The target was the spore protein YabP from Sporolactobacillus.

Target sequence: MSQFYSSPIPNKDKPIQNQNIVVKDRKSIEITGVKHVESFDHEEFLLETVLGYLAVRGSGLKMQNLNVEQGQVLIEGHIIEISYLDDQGGEAHKGFFSKLFR

Starting minibinder sequence: SPPGGVSRKDIDEFVERYAEKFKGLLTDFELEDFKSYLRMLFRHVLEELHSPEPKEAKKRRFKKRLKQNVAFFSEEIAENADEAYEFIDAILDQ

This is the structural model for those sequences.
């Protein structure tokens, strides 16, 4: 609907195609552009984001601030890996996704 | 909220009432994150209301996800999720 504000700016999704990832001391990670937190435990978070699926792996991970309206999440803990999962084949993230299909 | 359906306001009201039952199991910060997660999940269920996946498959998928994810906060919460399952049903049955 382009009559008021057009296609790159949908009114509900805050049409921001930008994403920022800020890692501080490998102890926290703040991620914007988050649409959904698909799965998480103390070792792995799987996020659906405006730029695709994003996996955060570590140990002792905790969600410390989730703002779905602003699309922001803060995860604290020991950060080991931050990976986009868009086309490495199913094998690259099968272990992470396995708990979604149990 | 509009009559005849589950709204975002209905989700917020349910989450506040439901999550408060577990206040003694969670710190104040954990409780607020739990509430935020539940709002995100139920809003996602609502967004999927008209998606082409069969309704019963959506119900199973979201209930399984809910159980697995809330165990992050507490195994006792995960074992007492019947009201949250019923709310998923209410959203998808509208």
């Amino acid at each position: 609907m382009s009559q008021f504000y057009s296609s790159p700016i949908p009114n509900k999704d805050k049409p921001i195609q930008n994403q920022n990832i800020v890692v501080k001391d490998r102890k926290s990670i703040e991620i914007t552009g988050v649409k959904h937190v698909e799965s998480f435990d103390h070792e792995e978070f799987l996020l659906e984001t405006v730029l695709g699926y994003l996996a955060v792996r570590g140990s002792g991970l905790k969600m410390q601030n989730l703002n779905v309206e602003q699309g922001q999440v803060l995860i604290e803990g020991h950060i080991i890996e931050i990976s986009y999962l868009d086309d490495q084949g199913g094998e690259a993230h099968k272990g992470f996704f396995s708990k979604l299909f149990r | 909220s509009p009559p005849g359906g589950v709204s975002r306001k209905d989700i917020d009201e349910f989450v506040e009432r439901y999550a408060e039952k577990f206040k003694g199991l969670l710190t104040d910060f954990e409780l607020e994150d739990f509430k935020s997660y539940l709002r995100m999940l139920f809003r996602h269920v609502l967004e999927e209301l008209h998606s082409p996946e069969p309704k019963e498959a959506k119900k199973r998928r979201f209930k399984k996800r809910l159980k697995q994810n809330v165990a992050f906060f507490s195994e006792e919460i995960a074992e007492n999720a019947d009201e949250a399952y019923e709310f998923i049903d209410a959203i998808l049955d509208q």

All structures and binding outcomes here were predicted by computer, not measured.

The first design carried Asn69Gln in binder helix 3, where the asparagine had hydrogen-bonded to the backbone of target Glu38 and Phe40 and rested against Ser39 and Phe40. In sum, the prediction was a setback, and the start remained the working design. No reliable bound arrangement emerged. Glutamine's extra methylene probably moved the amide out of register with the target strand.

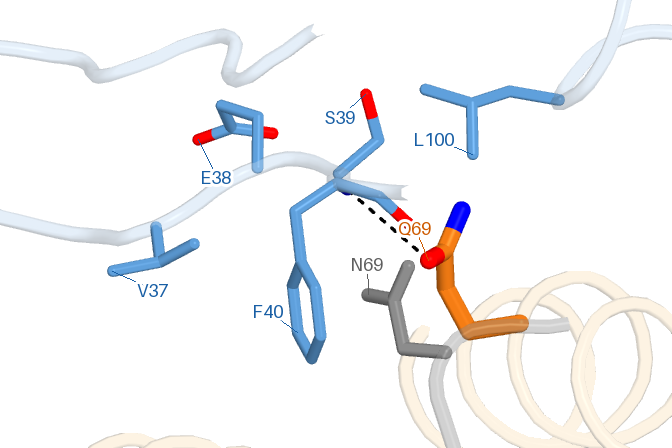
Asn69Gln is shown near target Glu38, Ser39 and Phe40, with the old side chain gray, the new one orange and target residues blue. Only one of the repeated predictions is pictured each time, with dashes for its possible hydrogen bonds; the description keeps to bonds found in a majority of the models.

Ser36Arg replaced a helix 2 serine that lay against target Leu66 and hydrogen-bonded to its backbone. Predicted engagement of the target waned, and the substitution was dropped. The binder's placement became uncertain. Arginine may have lost the serine's short-range bond without offering a suitable replacement.

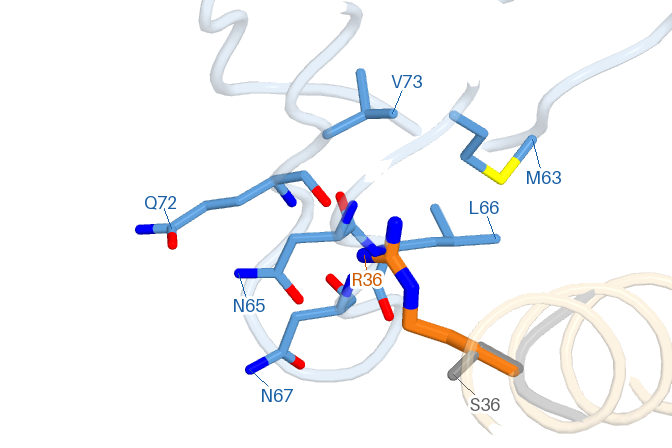
Ser36Arg is overlaid on the earlier pose near target Asn65, Leu66 and Asn67.

Phe72Tyr added a hydroxyl to a helix 3 ring that contacted target Phe40, Asp41, His42 and Lys62. Relative to the working design, it made the modelled interaction much stronger, and it was carried forward. Tyrosine kept those contacts, reached target Met63 and hydrogen-bonded to its backbone. The hydroxyl likely anchored a ring that already fitted well.

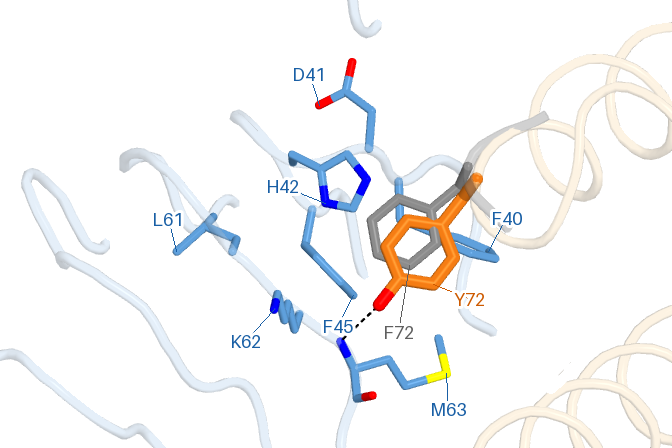
Phe72Tyr is shown among target Phe40, His42, Lys62 and Met63.

Asn69Val and Tyr72Trp together replaced the binder's amide on the backbone of target Glu38 and Phe40 and its hydroxyl at target Met63. The pair was likely a large setback and was discarded. No dependable complex was predicted. Valine's side chain cannot hydrogen-bond and tryptophan may have been too bulky, but their effects could not be separated.

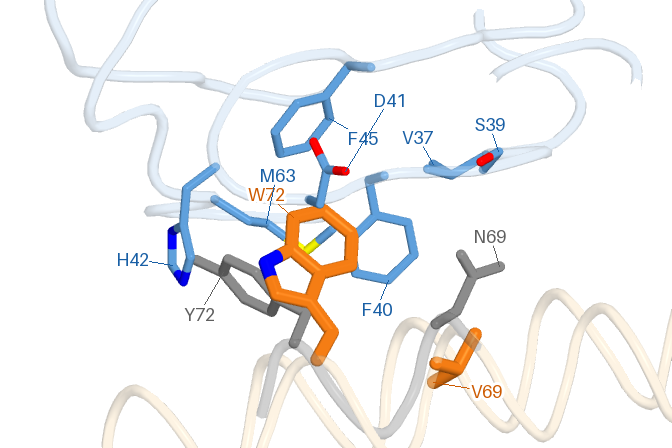
Asn69Val and Tyr72Trp are overlaid on the earlier pose near target Phe40, His42 and Met63.

Next examined was Arg43Gln, at a helix 2 arginine that formed a salt bridge with target Glu69. Predicted binding was diminished, so arginine stayed. Glutamine only grazed target Val68, and the loss of the charge pair was the probable cost.

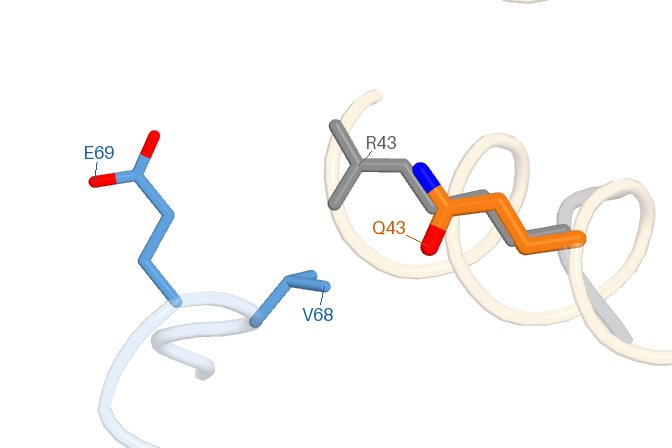
Arg43Gln is shown beside target Val68 and Glu69.

His44Phe replaced a helix 2 histidine lying against target His36, while Asn69Gln again altered the binder's link to the backbone of target Glu38 and Phe40. Computed affinity seemed far lower than the working design's, and neither was kept. The binding geometry was unresolved. Asn69Gln had already been harmful alone, so the phenylalanine's own effect remained unknown.

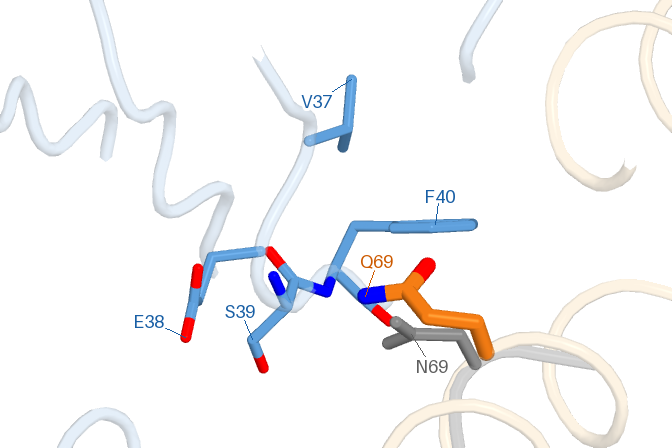
Asn69Gln is overlaid on the earlier pose along target Val37 to Phe40.

Arg8Phe changed a helix 1 residue that only brushed target Glu69. The prediction amounted to a setback, and arginine was retained. Phenylalanine made no lasting contact with the target. So faint an original contact did not readily explain the decline.

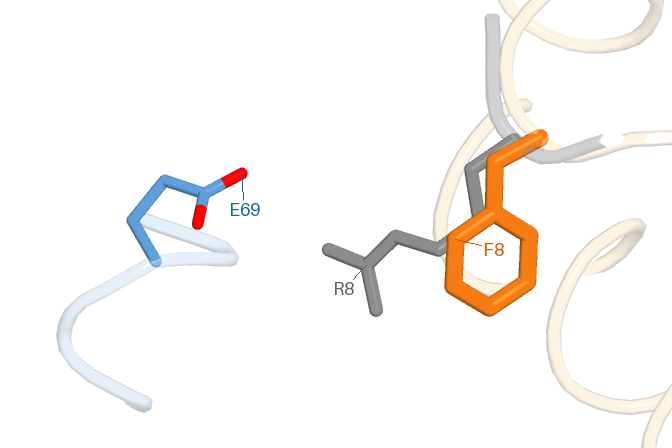
Arg8Phe is shown with target Glu69.

Arg65Glu reversed the charge of a helix 3 residue that leaned on target Glu38 and formed a salt bridge with it. Modelled engagement waned sharply, and the design was set aside. It had no well-defined bound position. An attraction had probably become a repulsion between carboxylates.

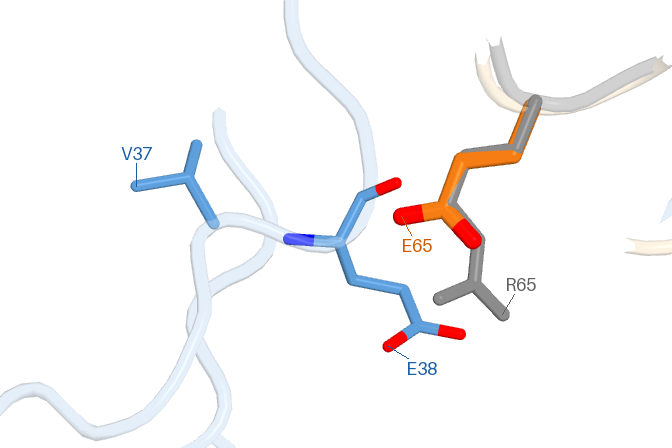
Arg65Glu is overlaid on the earlier pose beside target Val37 and Glu38.

Asn69Ser and Tyr72Thr shortened the binder side chains that flanked target Phe40 and bonded to the target backbone at Glu38, Phe40 and Met63. This was likely a major setback, and the working design stood. The binder could not be placed reliably. The small hydroxyl side chains presumably lacked the reach and surface of the originals, though neither was tested alone.

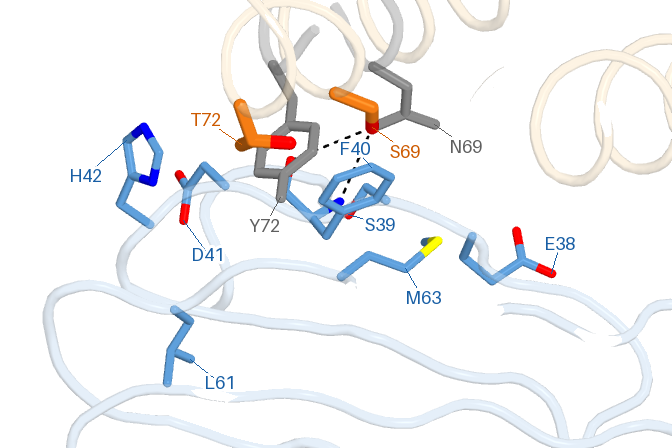
Asn69Ser and Tyr72Thr are shown near target Glu38, Phe40 and Met63.

Tyr37Leu was examined at a helix 2 ring that rested on target Phe40. Predicted binding was greatly diminished, and tyrosine stayed. Leucine touched target Phe40 and Leu66, but binder Asn69 lost its backbone hydrogen bonds and binder Tyr72 lost contact with target Asp41. The ring may therefore have helped seat helix 3 against the target.

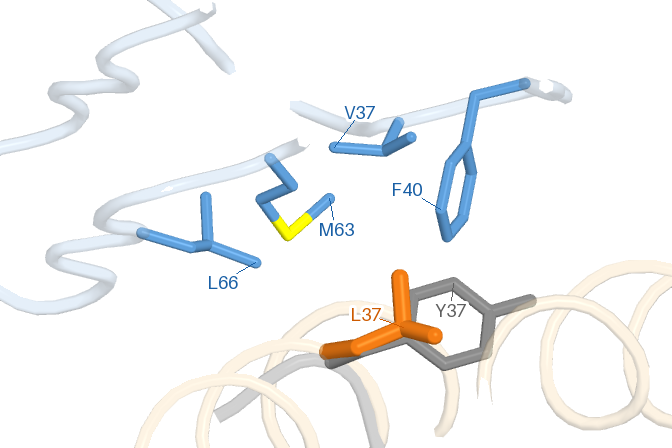
Tyr37Leu is shown among target Val37, Phe40, Met63 and Leu66.

Arg8Glu was paired with Leu31Phe. Binder Arg8 had lightly touched target Glu69, and Leu31 in helix 2 had no persistent target contact. Predicted affinity seemed about the same, and the working design was left as it was. Neither new residue held a contact with the target. Unless the substitutions offset each other, positive charge at position 8 was dispensable.

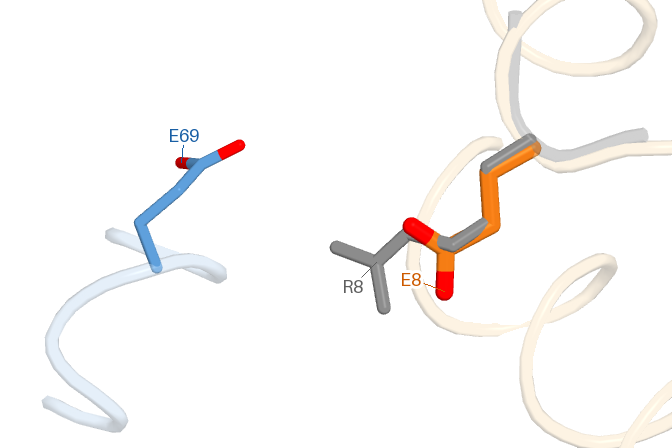
Arg8Glu is shown with target Glu69.

Ser36Phe put an aromatic ring where the binder's serine had bonded to the backbone of target Leu66. Overall, the prediction was a large setback, and the design was rejected. No trustworthy pose resulted. The rigid ring could not replace the hydrogen bond and may have crowded the target strand.

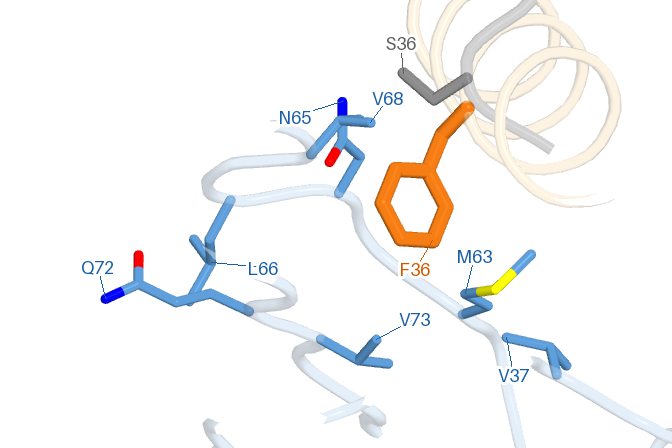
Ser36Phe is shown near target Asn65, Leu66 and Val68.

Tyr37Met and Tyr72Val removed binder rings that lay against target Phe40, the latter also bonding to target Met63. Computed engagement fell steeply, and both tyrosines were kept. The complex was too uncertain for contacts to be assigned. Lost aromatic packing was a plausible cause, although each substitution's share was unknown.

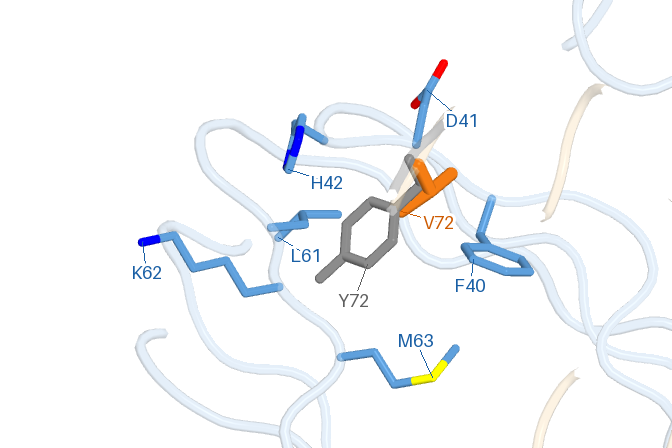
Tyr72Val is overlaid on the earlier pose near target Phe40, His42 and Met63.

Asp33Asn and Arg39Lys came together in binder helix 2. The aspartate had contacted target Met63 and Asn65 and bonded to the Leu66 backbone, while the arginine had no regular partner on the target. Relative to the working design, the pair made the predicted interaction stronger, and both were adopted. Asn33 hydrogen-bonded to the backbone of target Met63, Gln64 and Leu66, whereas Lys39 made no stable contact. Unlike a carboxylate, an amide can both donate and accept hydrogen bonds, which suits an exposed strand. That suggested Asn33 as the source of the gain, but no design isolated it.

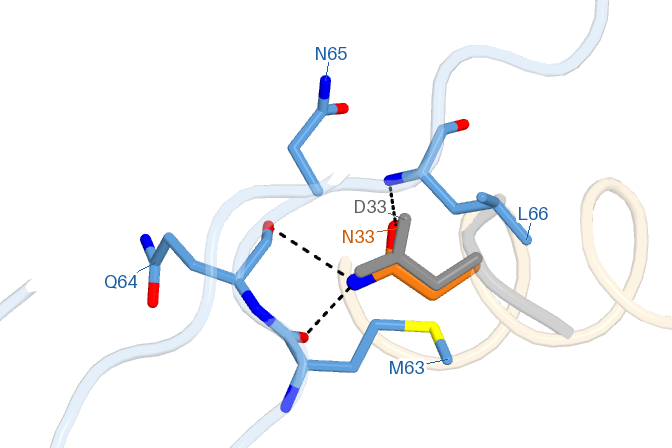
Asp33Asn is shown along target Met63 to Leu66.

Ser36Glu lengthened the binder side chain that touched target Leu66 and bonded to its backbone. It was likely a wash, and serine stayed. Glutamate still lay against Leu66 but bonded to the backbone of target Val68. Binder Lys39 also gained contact with Val68, and binder Lys64 bonded to the backbone of target Phe101 and rested on Arg102. These gains may have balanced the lost bond, so length alone did not seem to exclude a residue here.

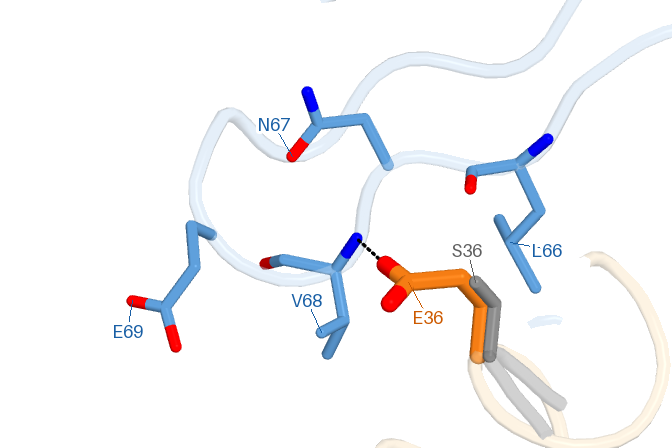
Ser36Glu is shown beside target Leu66, Asn67 and Val68.

Arg43Met and Asn69Ser were examined jointly. The binder's arginine had touched target Val68 and paired with Glu69, and its asparagine had bonded to the backbone of target Glu38 and Phe40. Expected binding was much diminished, and both were dropped. Methionine held no target contact, and serine merely touched Phe40. Binder Tyr37 gained contact with target Val37, while binder Tyr72 lost its packing against target Met63. The missing salt bridge and backbone bonds probably both contributed.

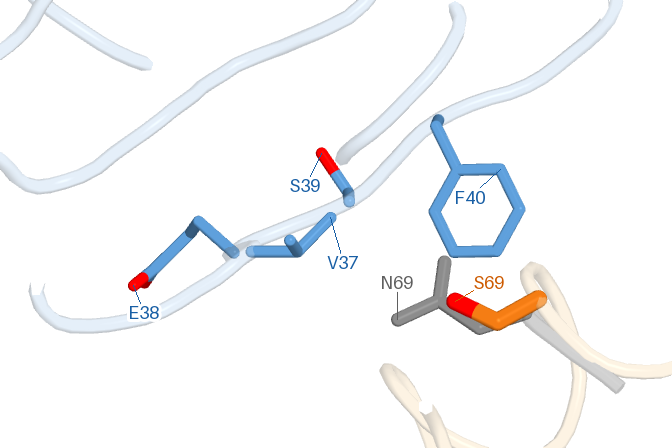
Asn69Ser is shown along target Val37 to Phe40.

Ser36Leu and Tyr72Leu replaced the binder hydroxyl groups that bonded to the backbone of target Leu66 and Met63, respectively. Modelled affinity appeared far lower than the working design's, and neither was retained. No clear binding mode emerged. Leucine could supply neither bond, a possible reason for a loss that could not be assigned to either site.

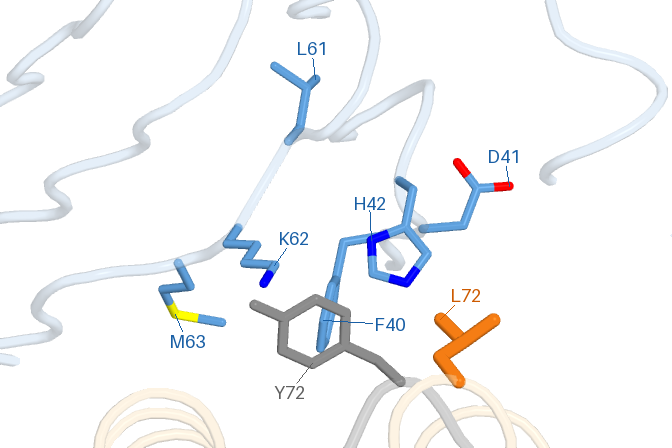
Tyr72Leu is shown among target Phe40, His42, Lys62 and Met63.

Lys64Glu and Gln68Lys altered binder helix 3, where the lysine had bonded to the backbone of target Arg102 and the glutamine had skimmed target Lys99. In sum, the prediction was an improvement, and both entered the working design. Glu64 had no sustained target contact, but Lys68 hydrogen-bonded to target Ser39 and the Phe40 backbone and formed a salt bridge with Asp41. Moving the positive charge one helical turn probably traded a peripheral contact for a more central anchor, though the substitutions were not tested separately.

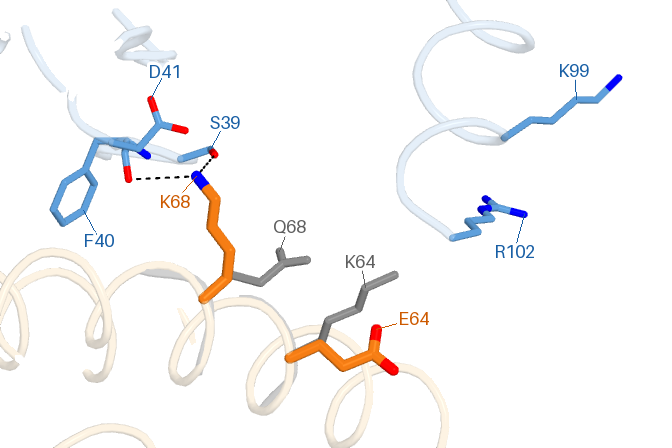
Lys64Glu and Gln68Lys are shown with target Ser39, Phe40, Asp41, Lys99 and Arg102.

The best design overall combined Asp33Asn, Arg39Lys, Lys64Glu, Gln68Lys and Phe72Tyr. Its interface was confidently modelled, and its predicted binding ranked far above the start's.

Final sequence: SPPGGVSRKDIDEFVERYAEKFKGLLTDFELENFKSYLKMLFRHVLEELHSPEPKEAKKRRFKERLKKNVAYFSEEIAENADEAYEFIDAILDQ

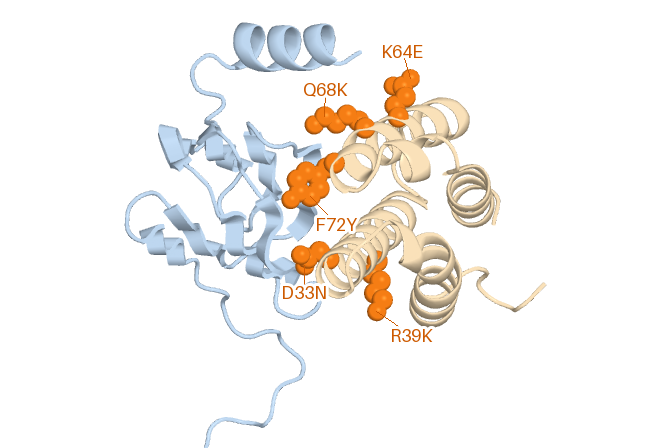
The final complex is shown with the target pale blue, the binder pale orange and side chains that differ from the start as orange spheres.

The predictions favored a binder whose side chains hydrogen-bonded to YabP's backbone along Glu38 to Phe40 and Met63 to Leu66. On the binder, that meant asparagine at 69, tyrosine at 72, probably asparagine at 33, and serine at 36, where glutamate was also tolerated. Binder Tyr37 and Tyr72 supplied aromatic packing around target Phe40; binder Phe73 and Met40 added hydrophobic contact but were never varied. The favored design also matched positive charges to target acids: binder Arg43 to Glu69, Arg65 to Glu38 and, on evidence from a paired substitution, Lys68 to Asp41.

The predictions disfavored lengthening binder Asn69, replacing Tyr37 with leucine, putting arginine or phenylalanine at 36, neutralizing Arg43 and reversing the charge of Arg65. Every paired design that shortened binder Asn69 or replaced Tyr72 was also predicted to bind far more weakly.